Biochemist: The target is an anti-sigma factor antagonist from Pseudomonadota: MNVKLTFKREDRDNQAVLLRVKGDVTIHTSPRLREELKPLFSASMKEVHVALDDVGFMDSSGIATLVEGLQWARMTGGHFVLSGLSENVRDVFELAKLDTVFDIEDSTA

The starting binder is a nanobody, numbered sequentially along its chain: QVQLQESGGGLVQAGGSLRLSCAVSGISVSTANLYWYRQAPGKQRELVAIIFSGGFTLYADSAKGRFTISRDNTKNTVYLQMDNLKPEDTAVYYCNALRGTGSYWGQGTQVTVSS

This is the structural model for those sequences.
Amino acid sequence: MNVKLTFKREDRDNQAVLLRVKGDVTIHTSPRLREELKPLFSASMKEVHVALDDVGFMDSSGIATLVEGLQWARMTGGHFVLSGLSENVRDVFELAKLDTVFDIEDSTA
Amino acid sequence: QVQLQESGGGLVQAGGSLRLSCAVSGISVSTANLYWYRQAPGKQRELVAIIFSGGFTLYADSAKGRFTISRDNTKNTVYLQMDNLKPEDTAVYYCNALRGTGSYWGQGTQVTVSS
């Protein structure tokens, strides 16, 4: 099965951006997530928000990519927010204590 | 269709060991994330261990050093080795597989640890 990862970037007021992600984040697709995510972290960007409502599957490579994003946010002084974690992904975040280091919002979309 | 069947539960004295098995059909365990959850009476279900499709594992603090998740791709089976069992490990243990948009659950196996 050919599984694609797709993205929609939505720029916001106050130097913020929303990146909507759709599909499976695997070792094969996480490089594309990294390519889309890294450029969002600039000195002028105050917030990067990644919406994962349409991400049903995330393996360890996807989680590692998000952790790298947190490091980029720290380097730029920006705020990195995640939303829309599925139950399984949220359980893994809690198990790994990542819920204590990420800003995670519930999403209705 | 995807089916998961747990086995290996039972009654064991504290300090003892059990190995739970989860036989999977309909998907390959090599391409799925595999989870062991447990639920004690009157409590919320909690994640105990995961093995990611790439083989990386994570454990709850309550399980670290005592439990080991593993898989056998040729038998399409996931295991939870539980050593040094304690009465607080008493629960129904569930296998869960996630592959793409599908999330699949077994029926559960009872583990009872007597003091």
């Amino acid at each position: 099965m050919n599984v694609k990862l797709t993205f929609k970037r939505e720029d916001r007021d106050n130097q913020a951006v929303l990146l909507r992600v759709k599909g499976d984040v695997t070792i094969h697709t996480s490089p594309r997530l990294r390519e889309e995510l890294k450029p969002l972290f600039s000195a002028s960007m105050k917030e990067v928000h990644v919406a994962l409502d349409d991400v049903g599957f995330m393996d360890s490579s996807g989680i590692a990519t998000l952790v790298e994003g947190l490091q980029w946010a720290r380097m730029t002084g920006g705020h990195f927010v995640l939303s829309g974690l599925s139950e399984n992904v949220r359980d893994v975040f809690e198990l790994a204590k990542l819920d204590t280091v990420f800003d995670i919002e519930d999403s209705t979309a | 269709q995807v089916q998961l069947q747990e086995s290996g539960g039972g009654l064991v004295q504290a300090g003892g060991s059990l190995r739970l098995s989860c036989a999977v059909s309909g998907i390959s365990v090599s391409t799925a994330n595999l989870y062991w959850y447990r639920q004690a009476p009157g409590k919320q279900r909690e994640l105990v261990a995961i093995i990611f499709s790439g083989g990386f594992t994570l454990y709850a603090d309550s399980a670290k050093g005592r439990f080991t998740i593993s898989r056998d791709n040729t038998k399409n089976t996931v295991y939870l080795q539980m050593d040094n069992l304690k009465p607080e490990d008493t629960a129904v243990y569930y296998c869960n597989a996630l592959r793409g948009t599908g999330s699949y659950w077994g029926q559960g196996t009872q583990v009872t640890v007597s003091s």

Structural biologist: Every structure and binding outcome here is a computed prediction, not a measurement.

Biochemist: The first round makes Leu98→Ile in the binder's CDR3. What happens?

Structural biologist: Leu98 rests against the target's Phe57 and Asn88. Predicted binding is essentially unchanged, so the starting design stays. Isoleucine keeps the Asn88 contact but loses the packing against Phe57, which suggests that this packing contributes little.

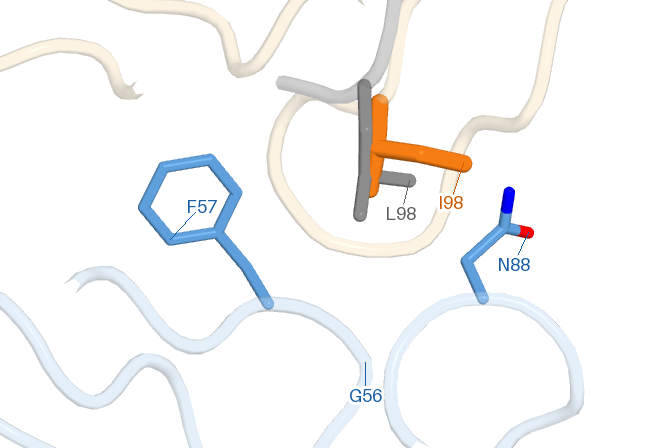
Leu98→Ile near target Gly56, Phe57 and Asn88, with the old side chain gray, the new one orange and target residues blue. The close-ups each come from a single predicted structure, whose polar contacts are dashed; the text goes by what most predictions agree on, which may be fewer bonds.

Biochemist: What about Leu98→Pro/Gly100→Ser in the same loop?

Structural biologist: The leucine has those same partners, while Gly100 grazes the target's Asp24, Gly56 and Phe57. The pair is predicted to diminish binding sharply, and no reliable complex emerges. Proline may distort the loop, but the effects of the two mutations can't be separated.

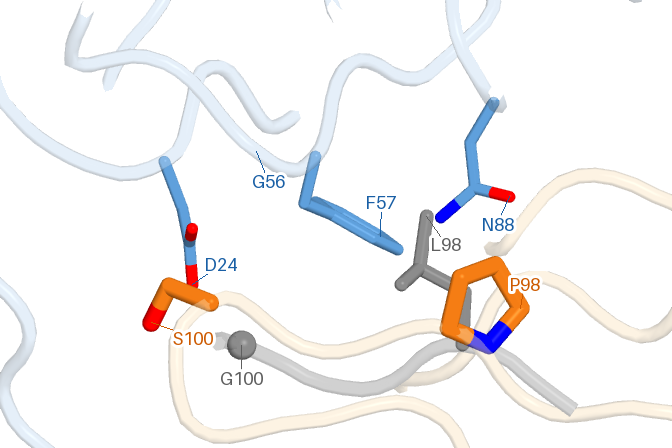
Leu98→Pro/Gly100→Ser with target Asp24, Gly56, Phe57 and Asn88.

Biochemist: How does Leu58→Trp fare in CDR2?

Structural biologist: Leu58 lightly touches a hydrophobic patch on a target helix, made of Val92, Leu95 and Ala96. By the model, the variant is far less likely to bind. It can't be placed with confidence, perhaps because the indole ring is too large for the space.

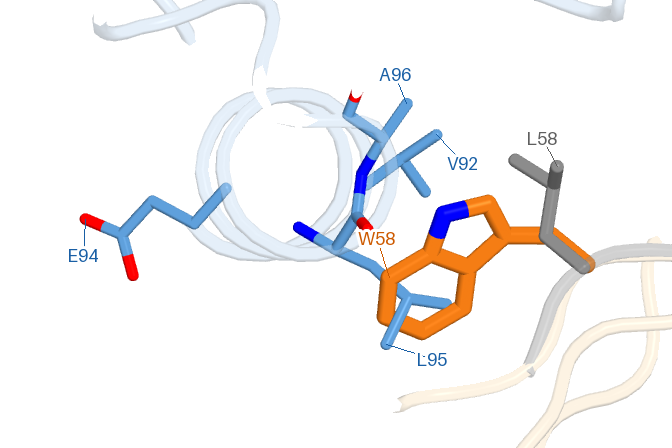
Leu58→Trp, laid onto the earlier design's pose, beside target Val92, Leu95 and Ala96.

Biochemist: And Tyr59→Val/Gly100→Arg?

Structural biologist: Tyr59, in CDR2, brushes the target's Leu95, and Gly100 has its faint contacts with target Asp24, Gly56 and Phe57. Together the mutations are predicted to boost binding, and both carry forward in the best design so far. Val59 still only brushes Leu95, whereas Arg100 lies against Asp24 and forms a salt bridge with it. That charge pairing is a plausible reason, though neither mutation is tested alone.

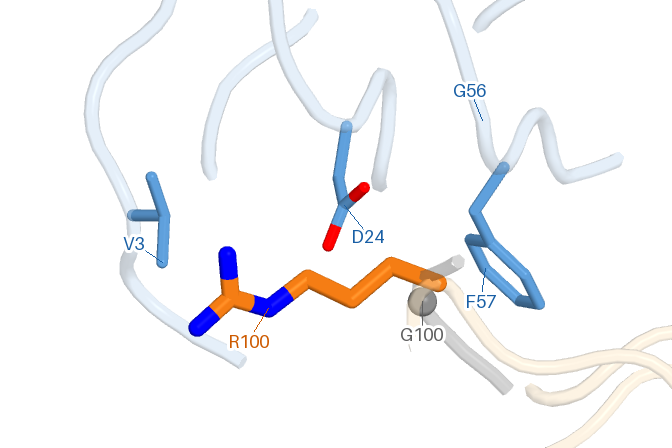
Gly100→Arg with target Asp24, Gly56 and Phe57.

Biochemist: On that new background, what does Leu58→Pro do?

Structural biologist: The binder's Leu58 now sits against the target's Leu95. Proline makes binding much less likely, by the model, and leaves no trustworthy pose. It probably gives up the hydrophobic contact, and its ring and missing amide hydrogen could also disturb the backbone.

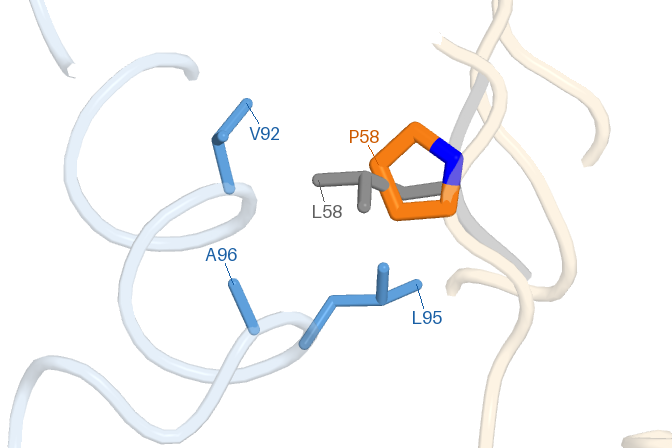
Leu58→Pro beside target Val92, Leu95 and Ala96.

Biochemist: What about Leu58→Phe?

Structural biologist: This replaces the same leucine against target Leu95. It is predicted to diminish binding, so leucine stays. The binder adopts a different pose, with Phe58 meeting the target's Ser61 and Ala64. Taken together, the three substitutions suggest that the original pose suits leucine's size and shape, and that hydrophobicity alone is not enough.

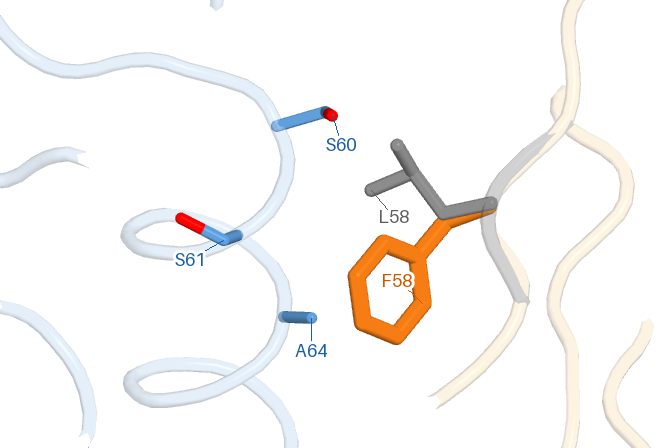
Leu58→Phe near target Ser60, Ser61 and Ala64, with the old binder laid onto the new pose.

Biochemist: The next round is Phe52→Asn, also in CDR2. How does it go?

Structural biologist: Phe52 nestles among the target's Asp59, Ser60, Ile63 and Val92. With asparagine, the design is far less likely to bind, by the model, and has no dependable placement. A small polar amide presumably can't replace a ring that covers the nonpolar side chains of Ile63 and Val92.

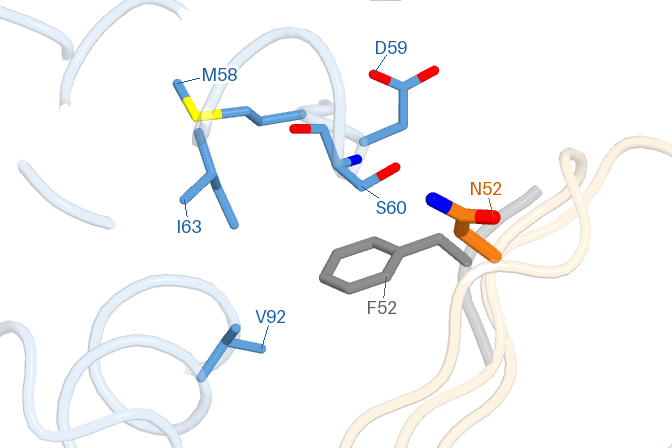
Phe52→Asn, laid onto the earlier design's pose, among target Asp59, Ser60, Ile63 and Val92.

Biochemist: And Phe52→Trp?

Structural biologist: The phenylalanine starts with those same contacts. Tryptophan is predicted to diminish binding, though less severely than asparagine, and isn't kept. It reaches the same target residues, so the contacts alone don't explain the drop. The larger ring may simply fit less comfortably.

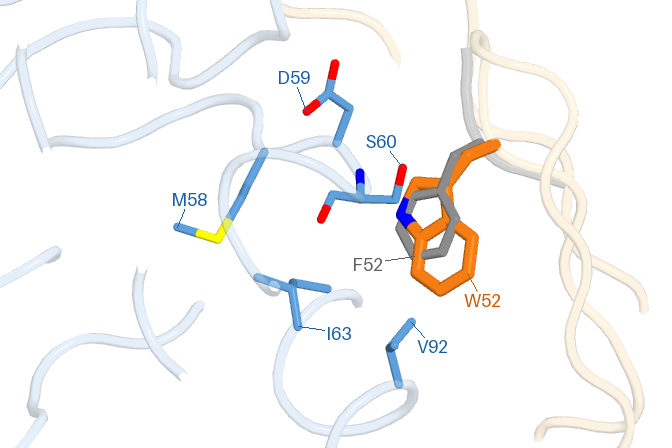
Phe52→Trp among target Asp59, Ser60, Ile63 and Val92.

Biochemist: Back in CDR3, what comes of Ser103→Asp?

Structural biologist: Ser103 makes only glancing contact with the target's Asn88. The model finds the variant much less likely to bind and gives no convincing complex. So slight a contact doesn't explain so large a loss, although a new charge at the interface's edge could be costly.

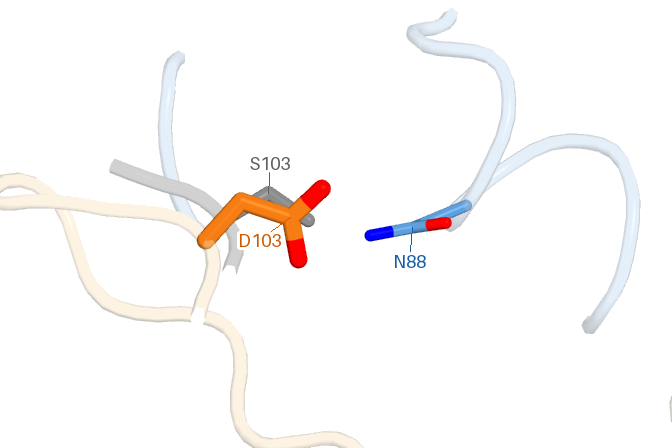
Ser103→Asp next to target Asn88.

Biochemist: What does Ile50→Glu do in CDR2?

Structural biologist: Ile50 just reaches the target's Val92. Predicted binding is greatly diminished, and the pose becomes uncertain. Glutamate would put a carboxylate beside a nonpolar side chain, where it probably sheds water without gaining a partner for its charge.

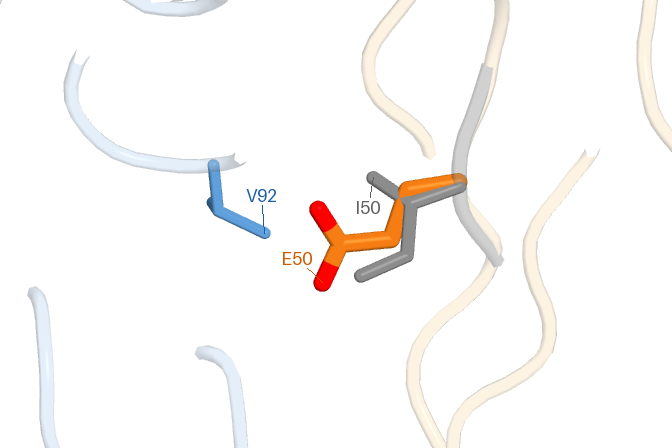
Ile50→Glu, laid onto the earlier design's pose, next to target Val92.

Biochemist: How about Leu98→Glu?

Structural biologist: In the best design so far, Leu98 leans on the target's Asn88. This variant is more likely to bind, by the model, so Glu98 joins Val59 and Arg100. Glutamate leans on Asn88 too, and no new contact accounts for the gain. A polar side chain may be better suited to that polar neighbour.

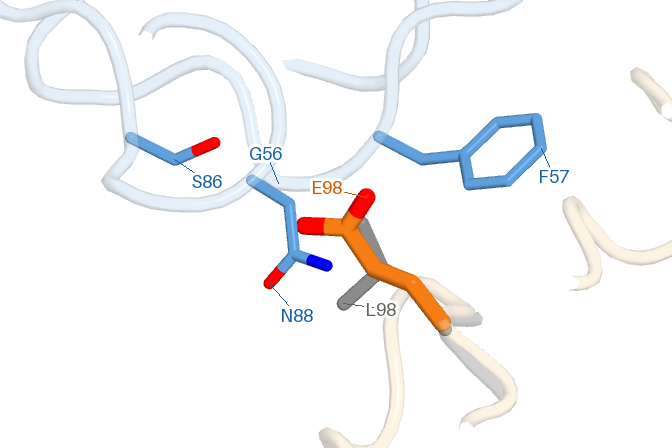
Leu98→Glu with target Phe57, Ser86 and Asn88.

Biochemist: And next door, Arg99→Lys?

Structural biologist: Arg99 skims the target's Gly56 and Phe57. The design is about as likely to bind as before, by the model, and arginine is retained. Lysine skims the same residues, as might be expected when one long, positive side chain replaces another at a peripheral site.

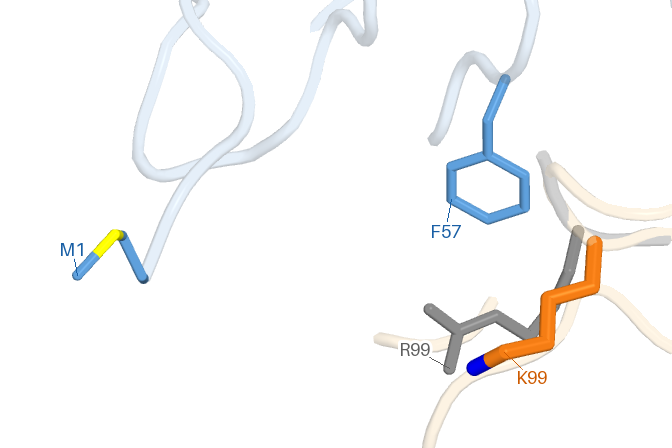
Arg99→Lys near target Met1 and Phe57.

Biochemist: Moving to CDR1, what happens with Ala32→Val?

Structural biologist: Ala32 is in faint contact with the target's Phe57. The mutation is predicted to diminish binding and is dropped. Valine's contact with Phe57 is still faint, and elsewhere the binder's Arg100 loses its packing against target Asp24. The branched side chain may nudge the neighbouring loops out of position.

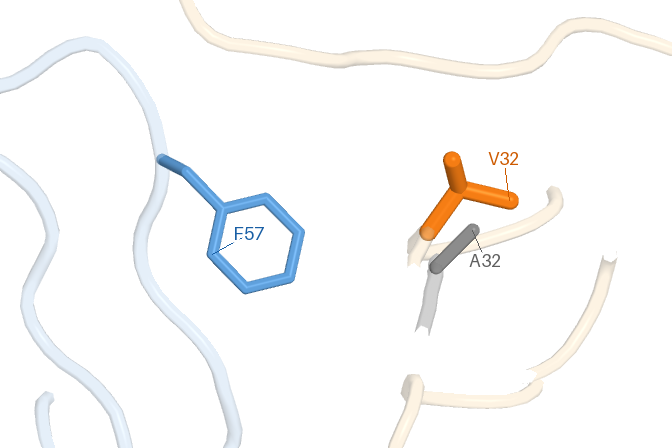
Ala32→Val beside target Phe57.

Biochemist: What about Tyr35→Pro?

Structural biologist: Tyr35, at the end of CDR1, presses against the target's Asn88. Binding becomes far less likely, by the model, with no credible pose. Proline removes the aromatic ring and may also disrupt the strand beneath it, so either contact or fold could be responsible.

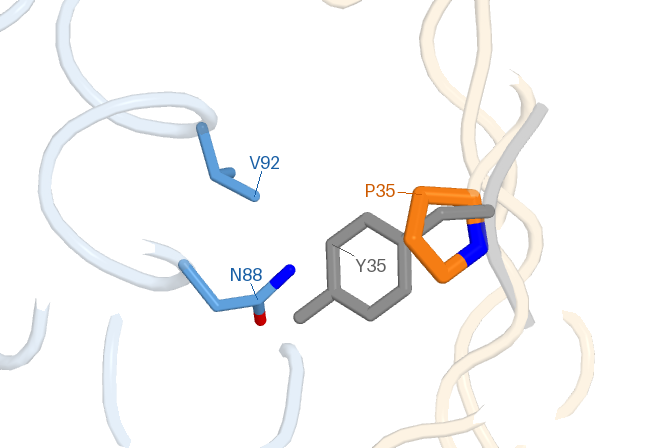
Tyr35→Pro with target Asn88 and Val92.

Biochemist: How does Ser53→Gly turn out in CDR2?

Structural biologist: Ser53 lightly touches the target's Phe57 and Asp59. Removing its side chain is predicted to diminish binding greatly. Glycine retains only the light touch on Phe57. That small difference hardly explains the result, but added backbone flexibility might unsettle the loop that holds the binder's Phe52.

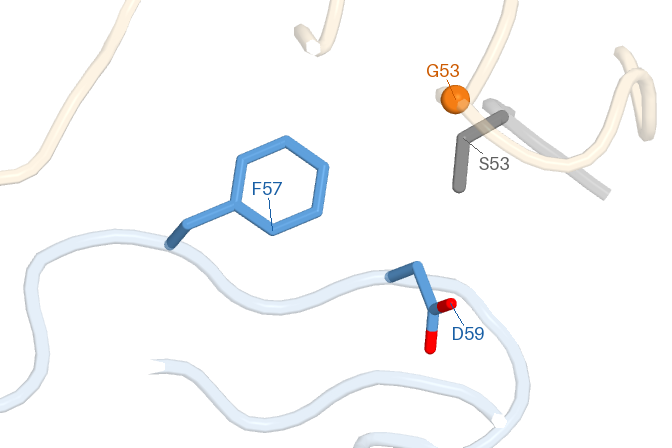
Ser53→Gly near target Phe57 and Asp59.

Biochemist: And Arg100→Tyr?

Structural biologist: Arg100 lies against the target's Asp24. Tyrosine leaves the design less likely to bind, by the model, so arginine stays. The ring still meets Asp24 and also reaches target Met1. The added contact apparently doesn't make up for losing a positive charge beside the aspartate.

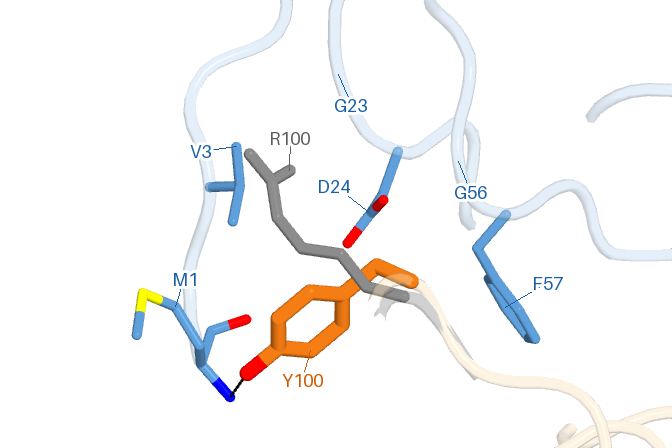
Arg100→Tyr with target Met1, Asp24, Gly56 and Phe57.

Biochemist: What does Gly54→Glu do in CDR2?

Structural biologist: Gly54 has no consistent contact with the target. The mutation is predicted to boost binding and becomes part of the best design so far. Glu54 fits against target Asp59 and Ser60, hydrogen bonding to the Ser60 side chain and the backbone of Ser60 and Ser61. Those serines begin a helix, where free backbone amides often welcome a carboxylate. This probably outweighs repulsion from nearby Asp59. Meanwhile, the binder's Ser53 settles against target Phe57, and its Arg100 loses close packing with target Asp24.

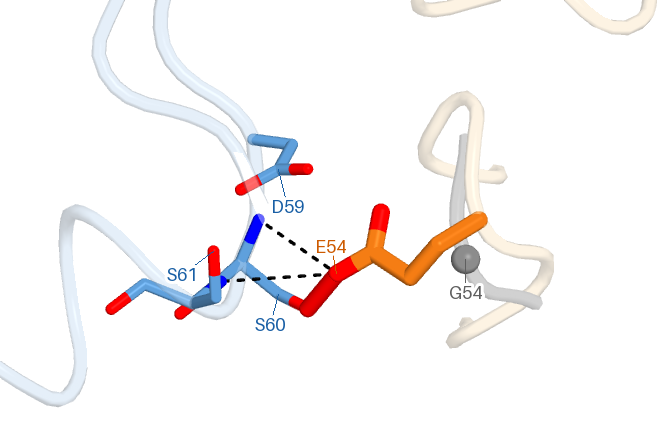
Gly54→Glu with target Asp59, Ser60 and Ser61.

Biochemist: What about Phe52→Pro/Glu98→Arg?

Structural biologist: Phe52 still sits among target Asp59, Ser60, Ile63 and Val92. Glu98 rests on target Asn88 and now hydrogen bonds to target Ser86. By the model, this pair is far less likely to bind, and no reliable arrangement appears. Losing the ring, reversing the charge or both could be to blame.

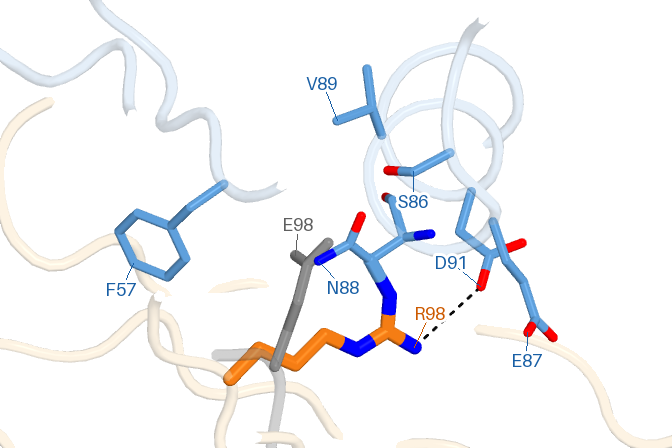
Glu98→Arg near target Phe57, Ser86 and Asn88.

Biochemist: And Phe52→Leu/Arg100→Lys?

Structural biologist: Phe52 has the same partners, while Arg100 forms a salt bridge with target Asp24 and lies against target Gly56. The combination is predicted to diminish binding steeply, leaving the pose unresolved, and is discarded. Leucine stays hydrophobic and lysine stays positive, so shape probably matters at one or both sites, but this round can't say which.

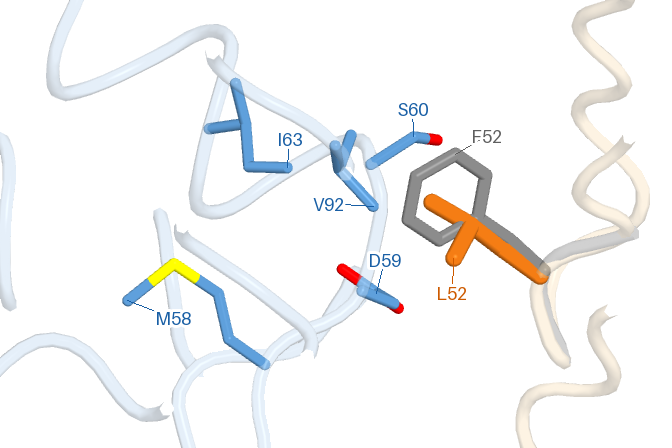
Phe52→Leu, laid onto the earlier design's pose, among target Asp59, Ser60, Ile63 and Val92.

Biochemist: Which design comes out best overall?

Structural biologist: The one carrying Gly54→Glu/Tyr59→Val/Leu98→Glu/Gly100→Arg. By the model, it is far more likely to bind than the starting nanobody, and its interface is predicted with confidence.

Its sequence is: QVQLQESGGGLVQAGGSLRLSCAVSGISVSTANLYWYRQAPGKQRELVAIIFSEGFTLVADSAKGRFTISRDNTKNTVYLQMDNLKPEDTAVYYCNAERRTGSYWGQGTQVTVSS

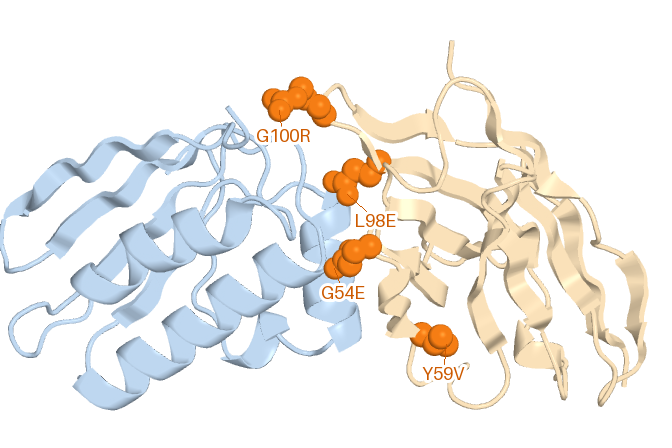
The whole final complex, with the target pale blue, the binder pale orange and side chains that differ from the start as orange spheres.

Biochemist: So what does this target want from a binder?

Structural biologist: The predictions favor a closely fitted hydrophobic centre. The binder's Phe52 covers target Ile63 and Val92, its Leu47 meets target Asp91, Val92 and Leu95, and its Leu58 and Ala60 also rest on Leu95. Phenylalanine at 52 and leucine at 58 outdo every replacement tried.

Around that centre, they favor well-placed polar groups: Glu54 at the target helix beginning with Ser60 and Ser61, Glu98 beside target Ser86 and Asn88, and Arg100 paired with target Asp24. The binder's Val59 comes along without separate evidence of benefit.

Several starting contacts also persist. The binder's Tyr35 lies on target Asn88, to which its Tyr37 and Asn96 hydrogen bond, and its Asn33 bonds to the backbone of target Met58. Of these binder residues, only Tyr35 is tested by a mutation.

On the binder, the predictions argue against proline at 35 or 58, aromatic rings at 58 or 100, valine at 32, glycine at 53 and acidic side chains at 50 or 103. Even lightly touching positions can be sensitive, and an added negative charge seems to fare best where the target offers it hydrogen bond donors within reach.